# A minibinder on a helix and loop of UPF0102 protein DCQ77_04655

The binder covers one face of a helix and a neighboring loop on its target, UPF0102 protein DCQ77_04655 from Pseudomonadota. The helix presents basic side chains at one end, then alanines, glutamines and a histidine, while the loop offers an arginine beside a phenylalanine.

Target sequence: MLTAGQHAEQRAAEYLLARGLKLVEKNYHCRFGEIDLILRDGATLVFVEVRSRASNQFGGAAASIDARKQHKLIATAQHYLAQLPRTPPCRFDALLFHGEQIEWLQNAFGA

Starting binder, 80 residues: NPEKRRVIRLLKEVVAGVKAMPPSDQRDKIITLVEELIALPEVHSPDDGPDFEGNMEMGREVIAAFQAGDIDEVFRVLMA

Predicted starting complex, target first:
Amino acid sequence: MLTAGQHAEQRAAEYLLARGLKLVEKNYHCRFGEIDLILRDGATLVFVEVRSRASNQFGGAAASIDARKQHKLIATAQHYLAQLPRTPPCRFDALLFHGEQIEWLQNAFGA
Amino acid sequence: NPEKRRVIRLLKEVVAGVKAMPPSDQRDKIITLVEELIALPEVHSPDDGPDFEGNMEMGREVIAAFQAGDIDEVFRVLMA
């Protein structure tokens, strides 16, 4: 039985797989933090944050709340990359859920 | 928080010291990860957050290993 968060992550993975990405890992954890999904888009490694947009937190919450999370995601991604024999090109994406609606933000930060 | 400021200062000295070493993949990874540790908002925030003590302990371990001259241990701590 999946929790609500695991259900959202599964939906995000299915959404991205349907769009041609390949799943590498789910729920990566280290001393720096965690990453919801890691996928490949061709040769590019894609780190994905899965988020729910609260209906009463319009726009600004999605844009501003992630400074702390962004730093932790970057640190965690660097930890993951340090284990690889070669550093691939990479990017950070976000999938935003509003009920059944999904918004995929490619290159959400760290351009 | 005087201990937070001390740990941050010493971590910056670790970065400077490691940057002075000959280039290598390990050197570059250490620099990257220590800079990410310094940049974590829990380290700089007046609100310490739930990860603060773990981040401070990692920092102290890194500093101790660097001061002992054990660069392999610095990397091991960061990768633990």

All structures and outcomes described here are computational predictions, not experimental measurements.

At the start, binder helix 2 runs along the target helix from R68 to A82 and reaches the loop at F32. Binder helix 3 forms salt bridges with target R31 and K72, and helix 4 meets target R31, H79, A82 and Q83. Each step modifies the working design, the best binder so far, and is compared with it. Substitutions are always in the binder.

## Along the target helix and beside the loop

Step 1, T32Y in helix 2, is disfavored by the calculation. The threonine rests against target Q78, whereas tyrosine only grazes it. The long aromatic side chain probably cannot settle where the short, branched one fits, and T32 stays.

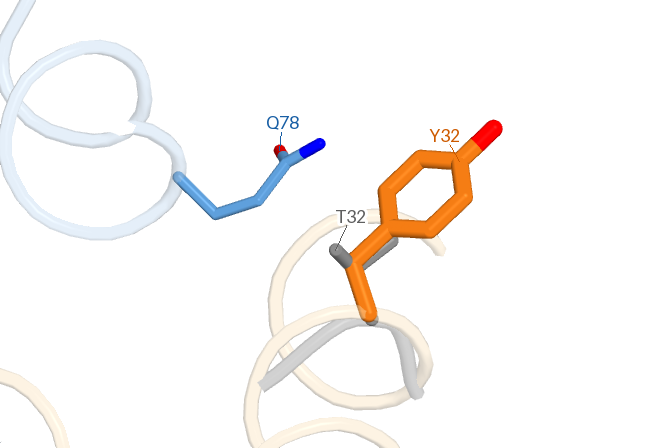
T32Y beside target Q78, with the old side chain in gray, the new one in orange and target residues in blue. In every panel, a dashed line is a polar contact in that particular model; the text follows the consensus of the predictions, so the two can differ.

Step 2 makes V77I in helix 4, and predicted binding is essentially unchanged. The backbone hydrogen bond to target R31 gives way to a faint contact. Elsewhere, binder V43 replaces P41 against target R68 and H71, and binder E42 loses its salt bridge to target K72. The rearrangement brings no net gain and is not adopted.

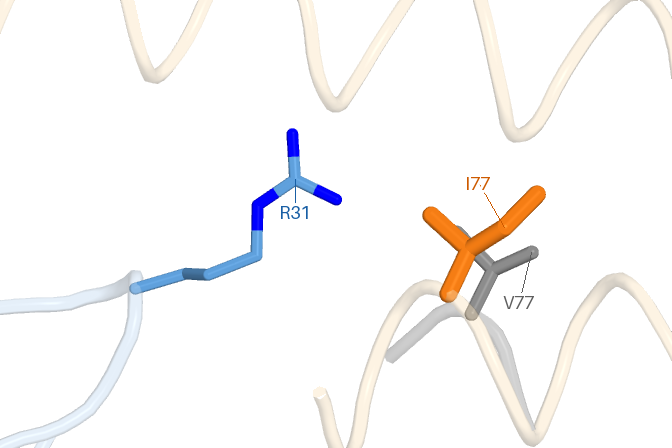
V77I and target R31.

Step 3 combines D51A in helix 3 with V77E and comes out behind in the prediction. Alanine gives up the salt bridge to target K72. Glutamate, despite its complementary charge, hardly reaches target R31, and the backbone hydrogen bond there disappears. New contacts from binder K29 to the backbone of target L84 and from binder P41 to target K72 do not compensate. Either substitution could be responsible, and both are dropped.

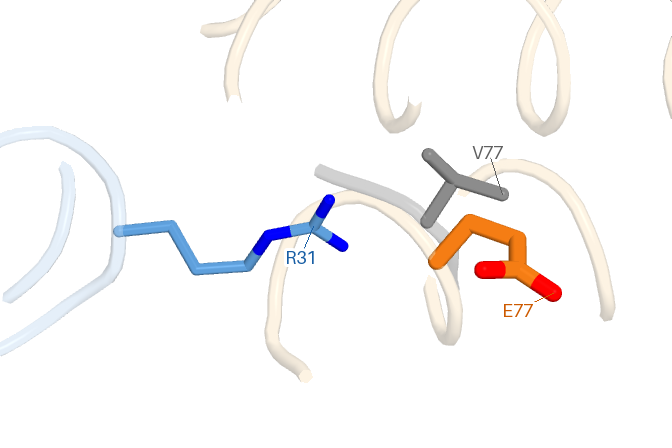
V77E near target R31.

In step 4, D51E together with A80S at the binder's C terminus is predicted to be tolerated. The longer acid preserves the salt bridge to target K72. Serine hydrogen-bonds to target R31, which alanine only brushed, but binder V77 loses its own bond to that arginine, so the two may offset each other. Added contacts from binder K29, L40 and P41 do not tip the balance, and the starting sequence remains the working design.

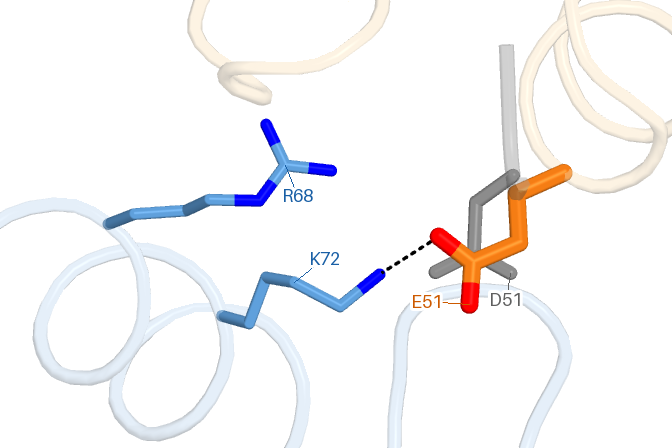
D51E with target R68 and K72.

Step 5 pairs D47E, in the loop after helix 2, with M79S in helix 4, and is predicted to be severely damaging. The binder can no longer be placed reliably, so its new contacts are unknown. Previously, binder D47 only skimmed target R68, while M79 lay across target H79, A82 and Q83 and made a backbone hydrogen bond to H79. Loss of the methionine's nonpolar surface is the likelier cause, though the substitutions are not tested separately. Neither is kept.

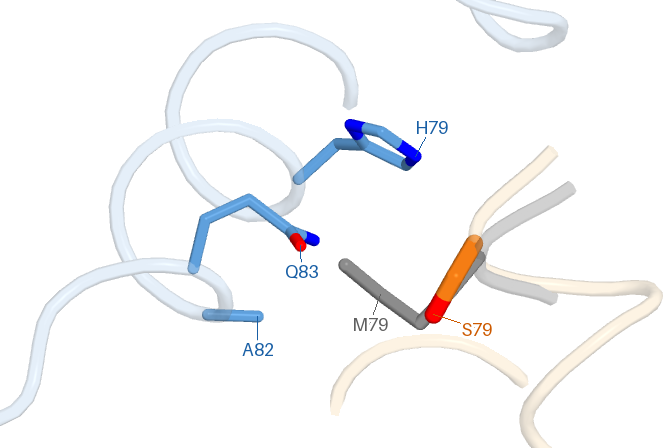
M79S with target H79, A82 and Q83.

## Around target F32, R68 and K72

Step 6 introduces N55F in helix 3 along with V77I, and the pair is expected to enhance affinity. Asparagine made only a glancing contact with target R31, but phenylalanine lies against target F32 and K72, where an aromatic ring and the lysine's hydrocarbon stem offer nonpolar partners. This time I77 retains the backbone hydrogen bond to target R31. The shifts at binder P41, E42 and V43 recur from step 2, and binder H44 now meets target R68. Because V77I alone was neutral, N55F probably supplies the gain. Both enter the working design.

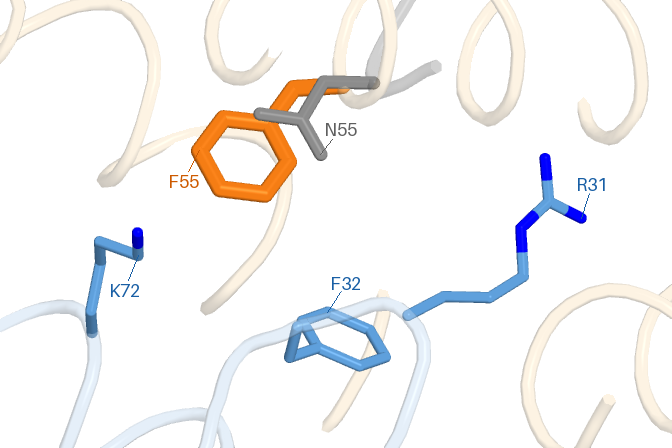
N55F among target R31, F32 and K72.

With step 7, H44F in the loop after helix 2, predicted binding is improved. Histidine leaned on target R68 alone, whereas phenylalanine spans R68 and K72. A nonpolar ring plausibly suits these long basic side chains, whose stems it can cover and whose charges can interact with its face. Binder D48 also gains a salt bridge to target R68, while I77 loses its backbone bond to target R31. F44 is carried forward.

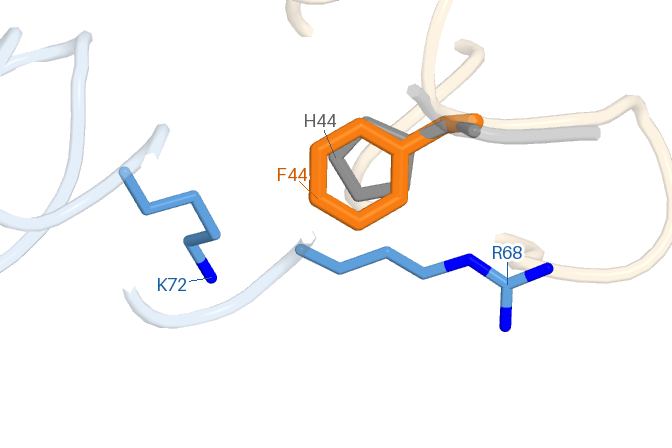
H44F beside target R68 and K72.

## The target helix from Q78 to Q83

Step 8, L78Y in helix 4, is strongly disfavored by the calculation. Tyrosine reaches target F32, but the backbone hydrogen bonds from binder positions 78 and 79 to target H79 vanish, and binder L33 parts from target F32 and H79. The larger ring appears to wedge into an already fitted region and displace its neighbors. L78 stays.

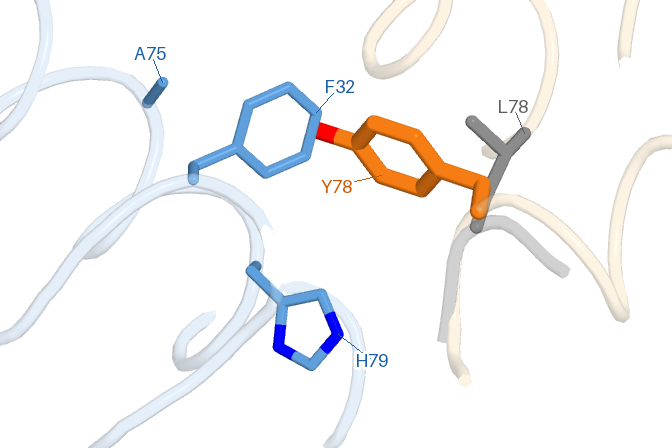
L78Y with target F32, A75 and H79.

Step 9 joins T32W with M79Y and is expected to reduce affinity. Tryptophan leaves target Q78 for L81 and A82. Tyrosine still touches target H79 and A82, but lacks the methionine's reach to Q83 and the backbone bond to H79. Either ring may be too bulky for its site, and the pair is discarded.

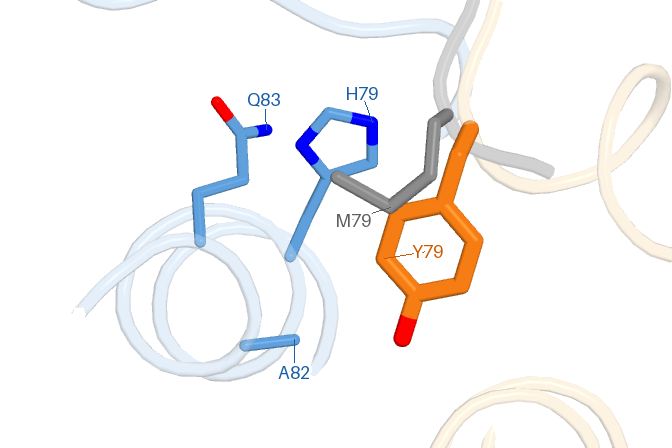
M79Y with target H79, A82 and Q83.

Step 10, T32I, comes out level in the prediction. Isoleucine sits against target Q78 as threonine does. Together with step 1, this suggests that a compact, branched shape matters more here than the hydroxyl. The working design keeps T32.

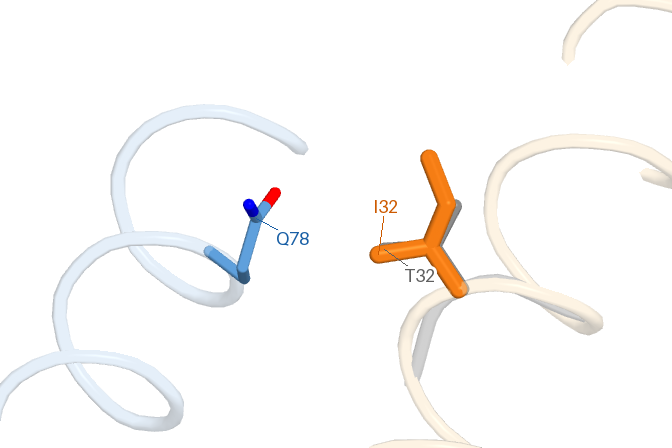
T32I next to target Q78.

## Binder helix 2 and the contacts with the target loop

Step 11, P41L late in helix 2, is predicted to be advantageous. Neither the proline in the working design nor the new leucine holds a steady contact with the target, so the contacts do not explain the gain. Leucine may make the helix more regular and so help position its neighbors. L41 joins the working design.

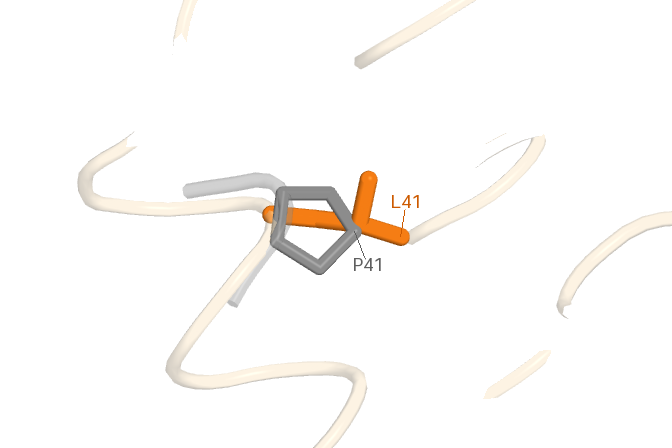
P41L, with no target residue near enough to be drawn.

Step 12 is the reversion I77V, and it leaves predicted binding about the same. Valine restores the backbone hydrogen bond to target R31, which isoleucine now only brushes. That bond seems to count for little, and the result supports crediting step 6 to F55. The working design retains I77.

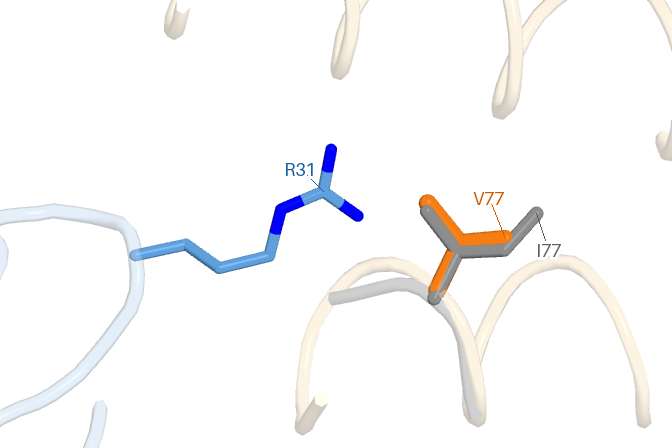
I77V and target R31.

In step 13, M58F in helix 3 is neither favored nor disfavored by the calculation. Both side chains lie against target R31 and F32, although binder L37 loses touch with F32 when the ring is present. Either hydrophobic residue apparently covers the loop adequately, and M58 stays.

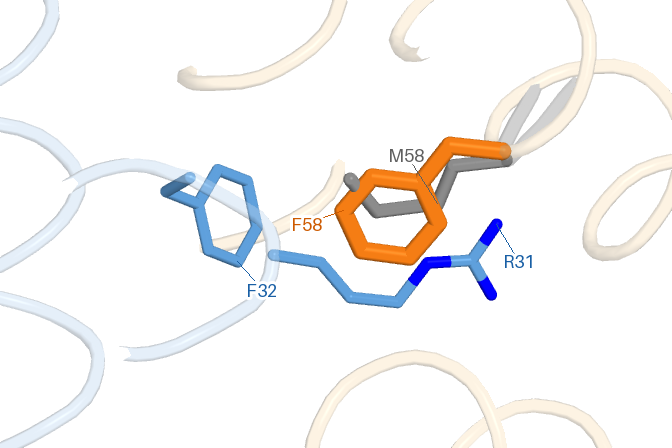
M58F beside target R31 and F32.

Step 14, E36D in helix 2, is predicted to be tolerated. The shorter acid keeps contact with target A75 but no longer reaches Q78, and binder L40 slips off target A75. These losses seem to cost little, but with no gain the substitution is set aside.

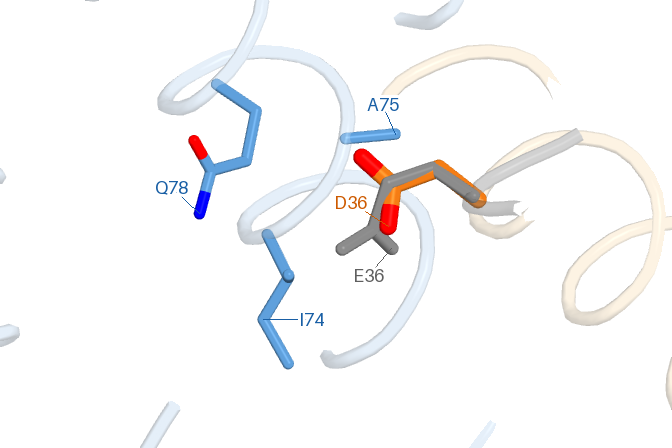
E36D with target I74, A75 and Q78.

Step 15 couples E36V with E61W in helix 3, and no real change in affinity is expected. Valine keeps target A75 and trades Q78 for F32. Tryptophan forfeits the salt bridge to target R31 and finds no lasting partner. Both changes may be minor, or a nonpolar gain may cancel an ionic loss. Neither is adopted.

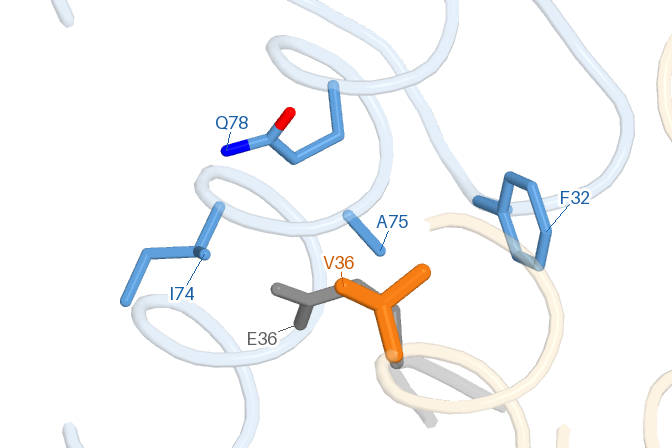
E36V with target F32, I74, A75 and Q78.

Step 16, L40Q in helix 2, falls far behind in the prediction. Leucine nestles among target F32, H71, K72 and A75, linking loop and helix. Glutamine retains the helix contacts and adds a hydrogen bond to the backbone of H71, but loses F32. That bond probably cannot repay the cost of burying a polar amide and leaving the aromatic ring. L40 stays.

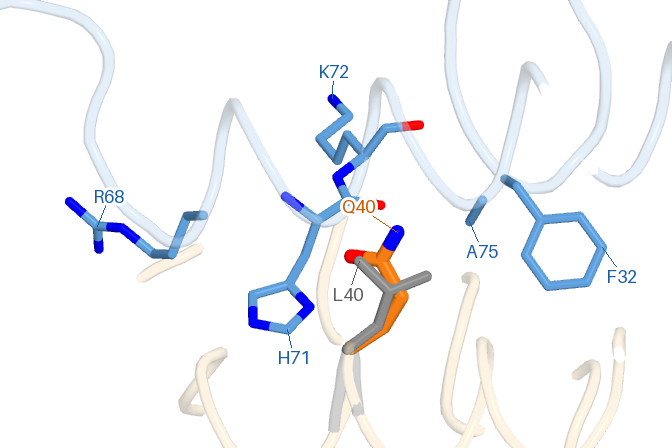
L40Q among target F32, R68, H71, K72 and A75.

## The whole interface

The best design overall carries P41L, H44F, N55F and V77I. Its predicted binding is much improved over the start, and its interface is modelled with confidence.

Final binder: NPEKRRVIRLLKEVVAGVKAMPPSDQRDKIITLVEELIALLEVFSPDDGPDFEGFMEMGREVIAAFQAGDIDEVFRILMA

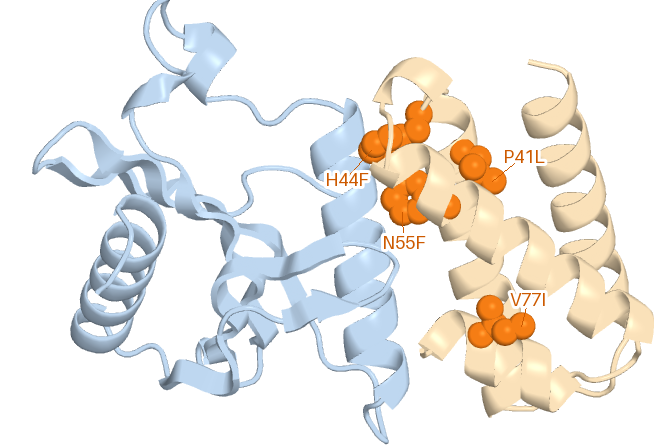
The final complex, with the target in pale blue, the binder in pale orange and side chains that differ from the start as orange spheres.

The predictions favor nonpolar cover over target F32 and the stems of target R68 and K72. On the binder, this means leucine at 40 and phenylalanines at 44 and 55, supported by L33, L37, V43 and a large hydrophobic residue at 58. Binder acids at 48 and 51 complement target R68 and K72, and glutamate appears to serve as well as aspartate at 51. Farther along the target helix, the calculations favor keeping a compact, branched residue at binder position 32, leucine at 78 and, on the evidence of paired substitutions only, methionine at 79. Leucine is preferred to proline at 41 even without a steady target contact, while positions 36, 61 and 77 show some latitude.

The predictions argue most strongly against a polar side chain at binder position 40 and a bulky ring at 78. They also discourage large aromatics at 32 and, less certainly, replacing M79 or removing the acid at 51. A new hydrogen bond or aromatic contact is not expected to help when it displaces the existing nonpolar fit around target F32.